What makes a better nanobody against an alpha/beta hydrolase family protein

The target is an alpha/beta hydrolase family protein from Hyphomicrobiales, possibly a single domain of it: MMGGRVASMIADEMLDAGKIAGLLCLGYPFHPPAKPTQLRTKHLAGLRTPTLIVQGTRDEFGTCDEVAGYELSDRIEILWLEDGDHDLKPRKSISGFSAADHLKTTAETVAAWAARLGA

The starting nanobody, numbered sequentially along its chain, is: QVQLVESGGGVVQPGRSLRLSCAASGSTSSINFEGWYRQAPGKQRELVASIIISTGKTNYADSVKGRFTISRDNSKNTMYLQMNSLKPEDTAVYYCYAVVLDLFSPGILFPRFYWGQGTQVTVSS

Backbone model:
Amino acid sequence: MMGGRVASMIADEMLDAGKIAGLLCLGYPFHPPAKPTQLRTKHLAGLRTPTLIVQGTRDEFGTCDEVAGYELSDRIEILWLEDGDHDLKPRKSISGFSAADHLKTTAETVAAWAARLGA
Amino acid sequence: QVQLVESGGGVVQPGRSLRLSCAASGSTSSINFEGWYRQAPGKQRELVASIIISTGKTNYADSVKGRFTISRDNSKNTMYLQMNSLKPEDTAVYYCYAVVLDLFSPGILFPRFYWGQGTQVTVSS
């Protein structure tokens, strides 16, 4: 939980120092569960580090509907995993997706995103 | 730490084929993705093809689809780019790359890139 927030808060410093080329978050904690108005997103609006967030649409730390209203840097890309929770796990009987389906989509999206960082 | 060495570049006539190789050594079990970039003089580098090591899934730039094929021999830690129907606009230095996703904390990773030295491909008409 705190690791993603900390990483995003120091990412631009690490980018400027040449230590990283981008940031990958598998589940970003936009707010504490059950406290959706307690946003941890102020620094994300100005983030310069190329960032990919892989997020479940039902993630209790920030659902797809909640995040749609956030102010986020254009350097942040989000892959939304249908019906995924904070562990990126869907309910197969409801969504038709398995966890393995989402893992495959994640791997493909991360590979394409990472390849673009090399440009 | 990963080292990458390309080979197989050269000068060919339009319509001919070349096969590039990229041999990886060092901490090769850490590699998540590999691929090829190319850079023509005065132009920005562009992604040509990529492969996900764990699944074998490939991706290609539109300009090379149907003509180029990326593959990997995991037993030799060697990636290949088969380039068919070569055109003058394919002339460039071709670089192989590998990406390792460095874990910072659970769910938080930083991509780390490794690059080969480049191999020249020239398609002269």

All structures and changes in binding described here come from computer prediction, and none was measured in a laboratory.

1. The starting design is the first reference, and its CDR3 residue F104 rests against target A7. What comes of F to Y at position 104? The design ranks about the same, so the reference stays. Tyrosine keeps the contact with A7, which suggests that the ring does the work and the added hydroxyl matters little.

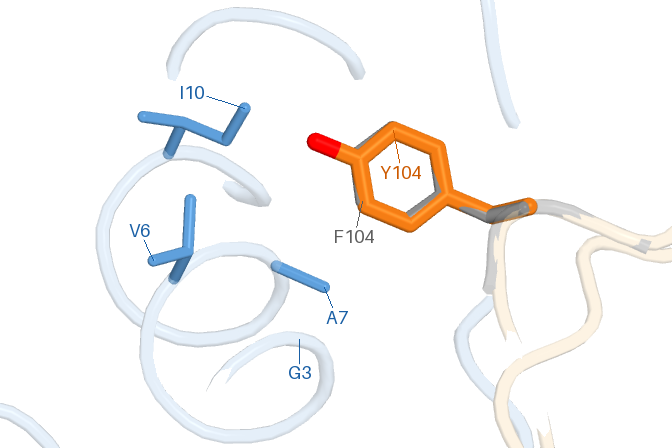
F to Y at binder position 104 beside target G3, V6, A7 and I10, with the old side chain gray, the new one orange and target residues blue. In every panel, a dashed line is a polar contact in that particular model; the text follows the consensus of the predictions, so the two can differ.

2. Binder F113, also in CDR3, lies against target L117 and G118. How does F to I at position 113 fare? It outperforms in silico and becomes the reference. Isoleucine touches target A21 and L117. Elsewhere, binder F104 gains target V6 and I10 and binder F110 gains target A7, while binder I52 leaves target E108. The smaller hydrophobic side chain may let the loop settle more closely.

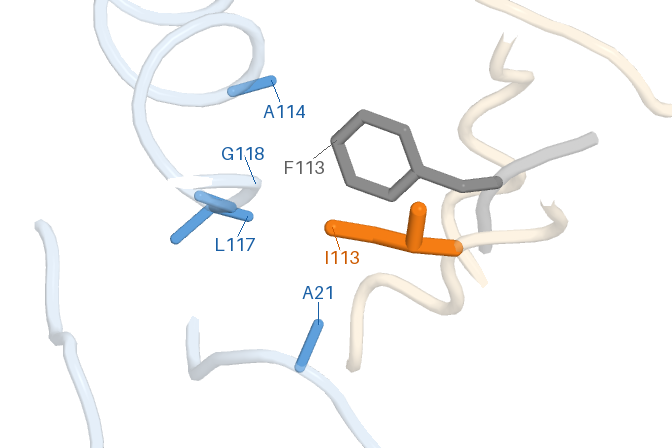
F to I at binder position 113, with target A21, A114, L117 and G118.

3. In CDR3, binder R112 only grazes target K19. What follows from R to Y at position 112? The design ranks worse and is dropped. Tyrosine lies against K19 and hydrogen-bonds to its backbone, and binder Y37 gains contact with target A115, but binder F104 loses target V6 and I10. The local gain may come at the expense of the fit farther along the loop.

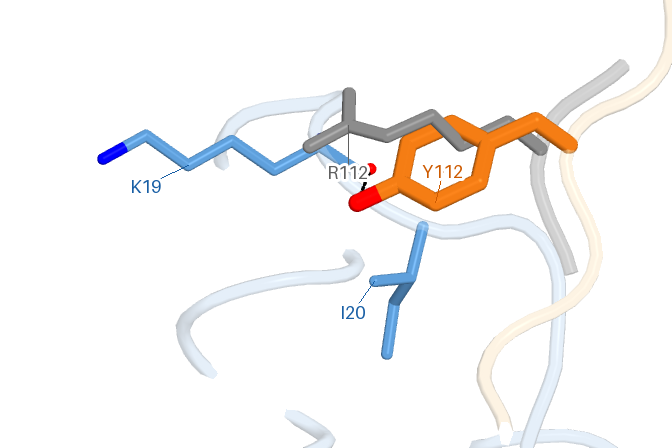
R to Y at binder position 112, with target K19 and I20.

4. Binder F33 in CDR1 covers target V110, A111 and A114, while Y97 and V99 in CDR3 brush target A115 and A114, respectively. What happens with F to V at position 33, Y to Q at position 97 and V to A at position 99 together? The design underperforms badly in silico, and the reference holds. V33 reaches only target A111, Q97 touches target A115 and hydrogen-bonds to its backbone, and A99 remains marginal. Binder Y37 loses its contact with target G118 and its hydrogen bond to A119. Thinner coverage of this helix is a plausible cause, though no single substitution can be blamed.

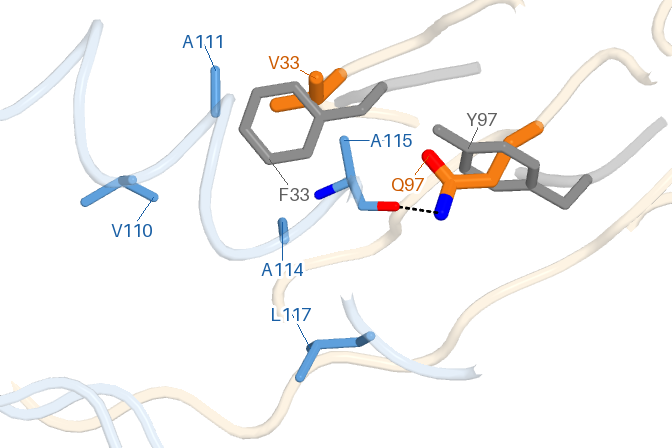
F to V at binder position 33 and Y to Q at position 97, with target V110, A111, A114, A115 and L117.

5. Binder P111 in CDR3 makes a backbone hydrogen bond with target A21 and nestles against target G22, W113 and L117. What does P to K at position 111 do? It is expected to reduce affinity sharply and is discarded. The prediction gives no reliable placement for this binder, so its contacts cannot be read. A long, charged side chain probably suits this tight, nonpolar spot poorly.

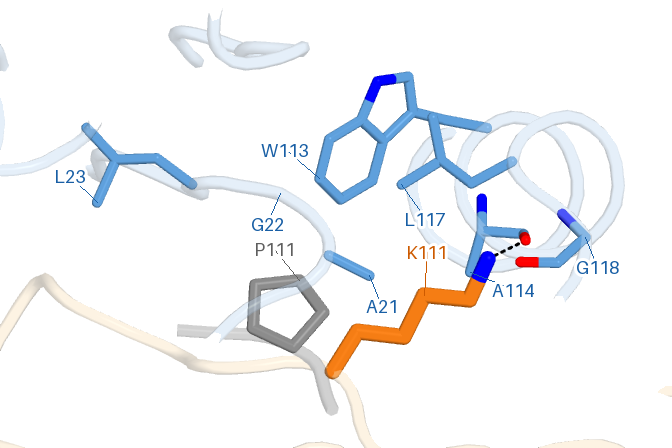
P to K at binder position 111, with target A21, G22, L23, W113, A114, L117 and G118.

6. The ring of binder F33 spans target V110, A111 and A114. What is the effect of F to W at position 33? The result ranks worse, leaving the reference unchanged. Tryptophan keeps target A111 and A114 but not V110, and binder Y37 loses its hydrogen bond to target A119. The larger ring system may hold the nanobody slightly off the helix.

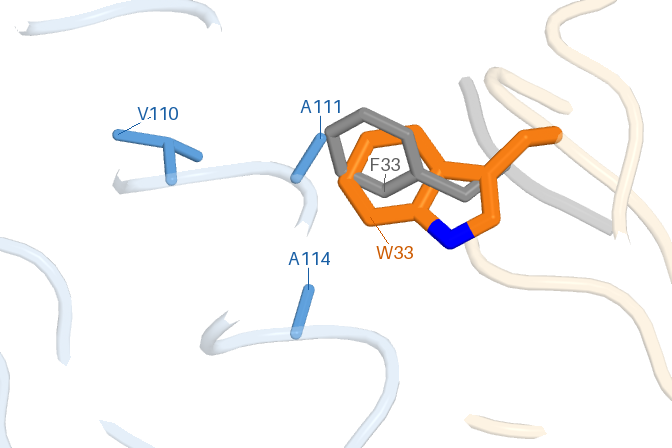
F to W at binder position 33, with target V110, A111 and A114.

7. Within CDR3, S105 skims target G3 and G4, L109 pairs its backbone with target L24 and touches L24 and L26, and I113 meets target A21 and L117. How do S to G at position 105, L to F at position 109 and I to L at position 113 fare together? Predicted affinity is essentially unchanged, and none is kept. G105 has no lasting contact, F109 preserves what leucine did, and L113 only brushes target A21, L117 and G118. The set seems tolerated, although opposing effects could cancel.

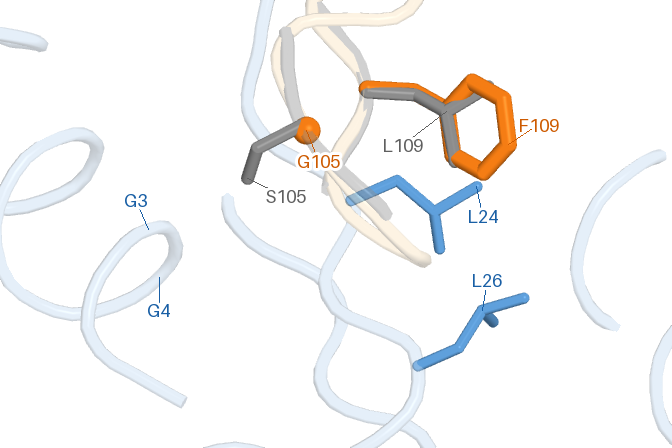
L to F at binder position 109 and S to G at position 105, with target G3, G4, L24 and L26.

8. Binder F33 still sits over target V110, A111 and A114. Where does F to Y at position 33 lead? This substitution is expected to enhance affinity and joins the reference. Tyrosine touches target A111 and A114 but not V110, and binder L109 loses target L26, so the contacts do not explain the gain. A single ring may be the size that fits, with the hydroxyl suiting a partly exposed edge.

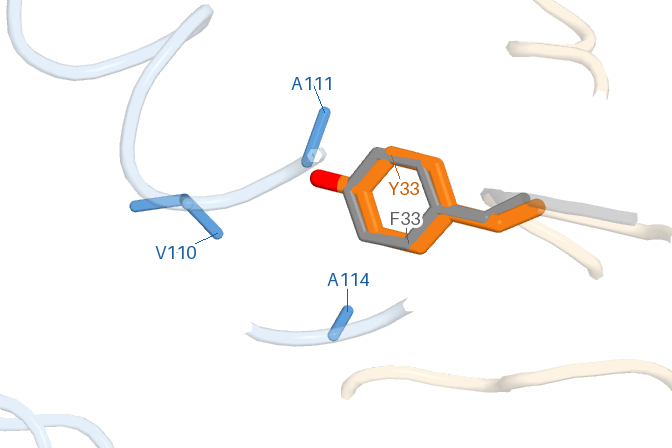
F to Y at binder position 33, with target V110, A111 and A114.

9. Binder P111 now touches target G22, L23, W113 and L117 and keeps its backbone bond to A21. What about P to W at position 111? The design ranks far worse and is set aside. Tryptophan adds a backbone bond to target G22 and reaches target A114, while binder I113 gains a backbone bond to target K19. However, binder Y33 shifts from target A111 toward G118, and binder Y37 loses its hydrogen bonds to target A115 and G118. The bulky ring probably pries the nanobody's body out of position.

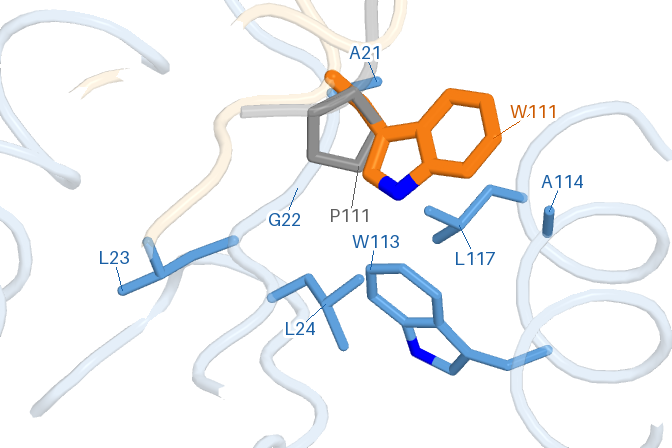
P to W at binder position 111, with target A21, G22, L23, L24, W113, A114 and L117.

10. Binder L109 lies against target L24 and pairs with its backbone. What does L to F at position 109 do alone? The ranking hardly moves, and leucine stays. Phenylalanine keeps the pairing and also reaches target L26, while binder F110 gains target I10. Either hydrophobic side chain appears to cover this strand well enough.

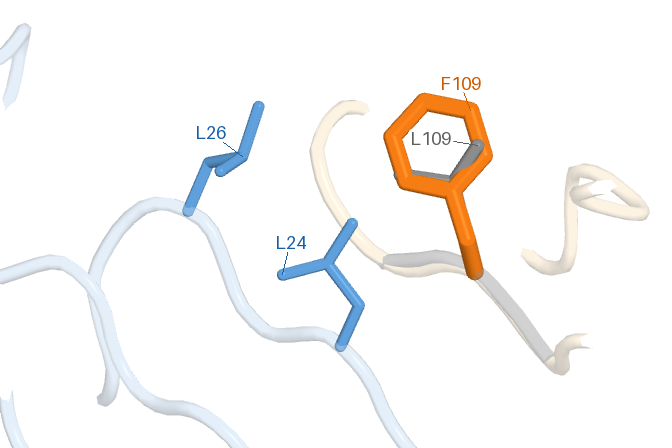
L to F at binder position 109, with target L24 and L26.

11. Binder F104 lies along target G3, V6, A7 and I10. How does L to replace it fare, that is, F to L at position 104? A large drop in affinity is predicted, so the reference stands. Leucine touches target M2 instead, and binder S105 and P106 engage target M2 and M1, respectively. Without a broad, flat ring, this part of the loop seems to slide off the helix toward the target's N-terminus.

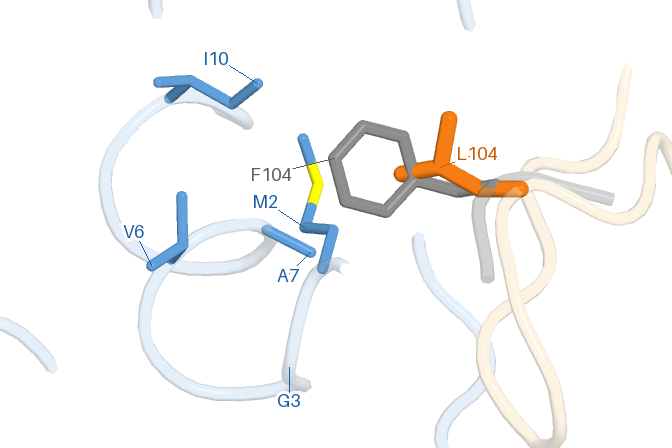
F to L at binder position 104, with target M2, G3, V6, A7 and I10.

12. Binder L109 meets target L24 through both its backbone and its side chain. What results from L to Q at position 109? It underperforms by a wide margin in silico and is not kept. Glutamine retains both interactions with L24, though binder F104 loses target V6. Such similar contacts say little about the drop. Since leucine and phenylalanine both serve, the likely cost is placing a polar amide against a hydrophobic surface.

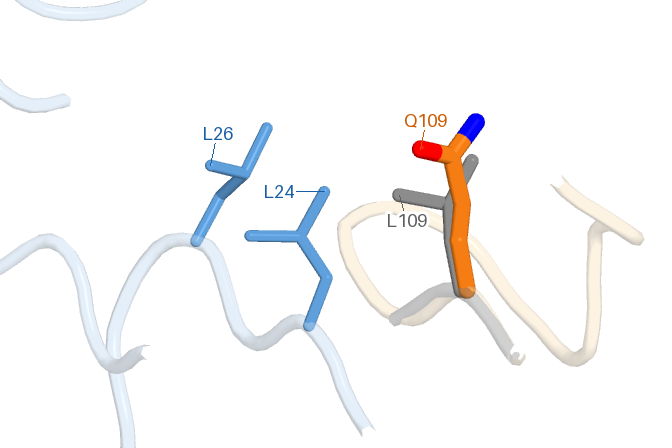
L to Q at binder position 109, with target L24 and L26.

13. Binder P111 is tucked against target G22, L23, W113 and L117, with its backbone bonded to A21. How does P to T at position 111 compare? It ranks worse, and proline remains. Threonine adds hydrogen bonds to the backbone of target G22 but loses L23, and binder Y37 loses its bond to target G118. Binder Y33 and F110 gain contacts without making up the difference. A branched, polar side chain may fit this pocket imperfectly, though less disruptively than lysine or tryptophan.

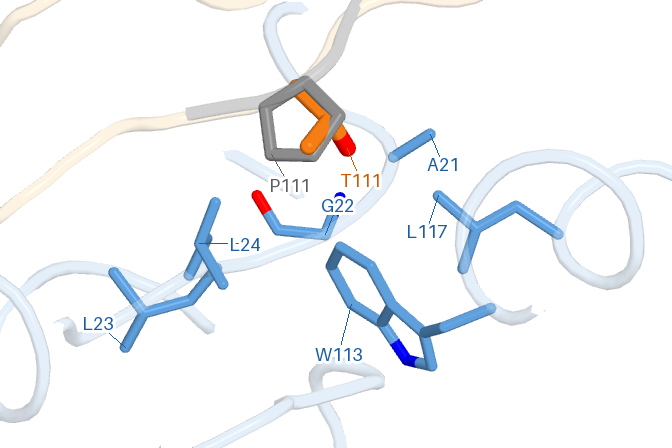
P to T at binder position 111, with target A21, G22, L23, L24, W113 and L117.

14. Binder Y33 covers target A111 and A114, Y97 grazes target A115, and S105 grazes target G3 and G4. What comes of Y to G at position 33, Y to A at position 97 and S to F at position 105? Together they are expected to reduce affinity greatly, and the reference is retained. G33 and A97 make no persistent contact, while F105 touches target G3. Binder F104 loses G3, and binder Y37 loses its bonds to target G118 and A119. Removing the rings may leave the helix unsupported, but the individual effects cannot be separated.

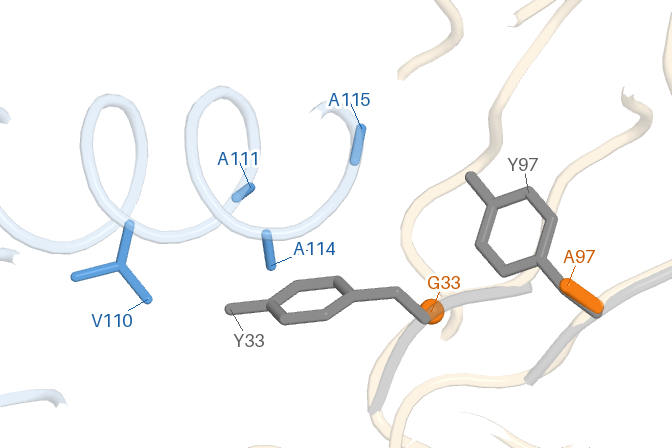
Y to G at binder position 33 and Y to A at position 97, with target V110, A111, A114 and A115.

15. In the present reference, binder F104 contacts target G3, V6, A7 and I10. What does F to Y at position 104 do in this setting? The design performs on a par with the reference in silico and is not adopted. Tyrosine keeps G3, A7 and I10 while losing V6. With the first step and the leucine result, this suggests that an aromatic ring is what counts here.

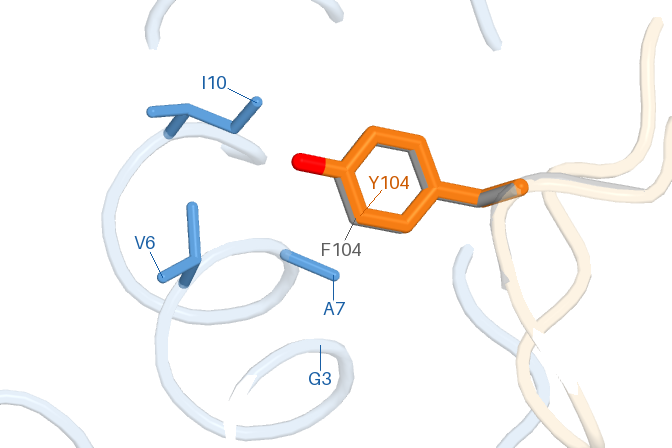
F to Y at binder position 104, with target G3, V6, A7 and I10.

16. Binder R112 now hydrogen-bonds to the backbone of target K19. What is the effect of R to D at position 112? The design ranks far worse and is dropped. Aspartate scarcely reaches K19, and binder Y37 loses its hold on target G118 and A119, despite new contacts from binder I52, V99 and L109. A nearby lysine does not guarantee a salt bridge. Aspartate is probably too short, and its charge may be unwelcome near backbone carbonyls.

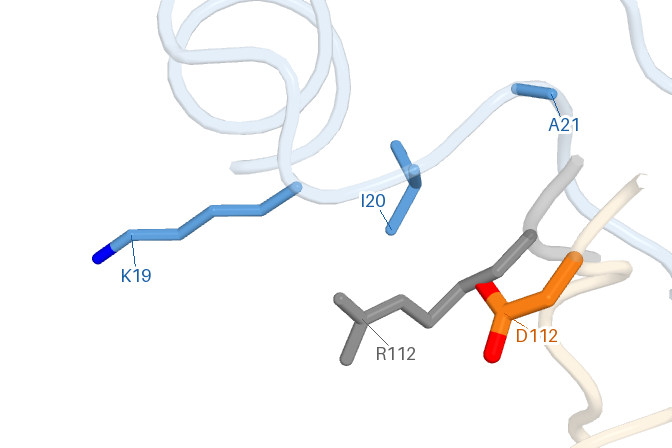
R to D at binder position 112, with target K19, I20 and A21.

17. Binder P111 bonds to target A21 and touches target G22, L23, W113 and L117, R112 bonds to target K19, and I113 touches target A21 and L117. What happens with P to A at position 111, R to Y at position 112 and I to L at position 113? The combination outperforms in silico and becomes the reference. Binder A111 pairs its backbone with both target A21 and G22 and touches target G22 and W113. Y112 lies against target K19 and I20, L113 meets target A21, and binder F110 gains target I10. Alanine, unlike proline, has a backbone NH to donate, and it adds no bulk, which may improve strand pairing. No substitution can take sole credit, and Y112 ranked worse alone on an earlier reference, so context appears to matter.

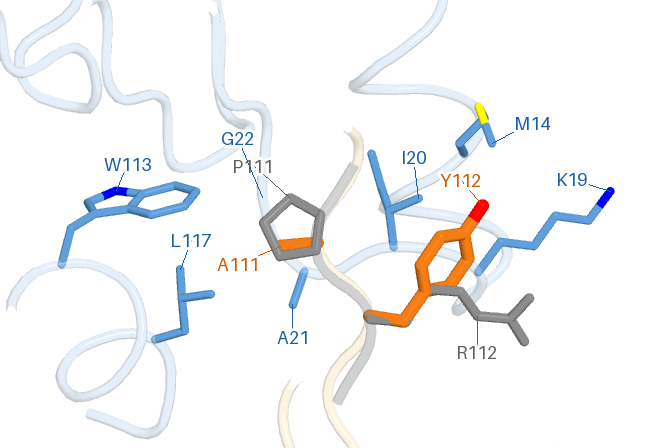
P to A at binder position 111 and R to Y at position 112, with target M14, K19, I20, A21, G22, W113 and L117.

This last reference, carrying Y33, A111, Y112 and L113, is the best design overall and ranks far better than the start, with a confidently predicted interface: QVQLVESGGGVVQPGRSLRLSCAASGSTSSINYEGWYRQAPGKQRELVASIIISTGKTNYADSVKGRFTISRDNSKNTMYLQMNSLKPEDTAVYYCYAVVLDLFSPGILFAYLYWGQGTQVTVSS

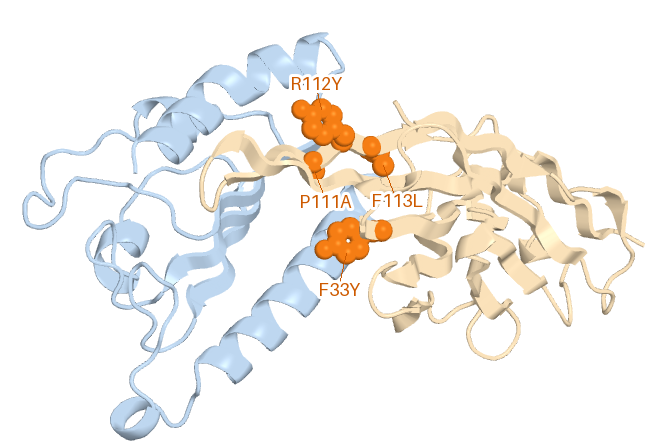
The whole final complex, with the target pale blue, the binder pale orange and the side chains that differ from the start as orange spheres.

The predictions favor a CDR3 that runs along the target's strand, with binder positions 107, 109 and 111 pairing their backbones with target L26, L24, G22 and A21. On that loop they favor an aromatic ring at 104 against target V6, A7 and I10, and a hydrophobic leucine or phenylalanine at 109. Position 111 does best with a compact, nonpolar residue, and 113 with an aliphatic one. Tyrosine at 112 is favored only alongside the neighboring substitutions. Binder I108 and F110, never varied, supply further hydrophobic contact.

Against the target's C-terminal helix, the predictions favor tyrosine at binder position 33. They also favor keeping the hydrogen bonds from framework Y37 to the backbone of target A115, G118 and A119, since several poorer designs lose some of them. In the final model, binder R45 also bonds to target G118, and binder K57 forms a salt bridge with target E108.

The predictions disfavor tryptophan at binder position 33, leucine at 104, glutamine at 109, bulky, charged or polar side chains at 111, and aspartate at 112. Combinations that strip the rings from 33 and 97 also fare poorly. Throughout, an extra local contact tends not to pay when it unsettles the rest of the interface.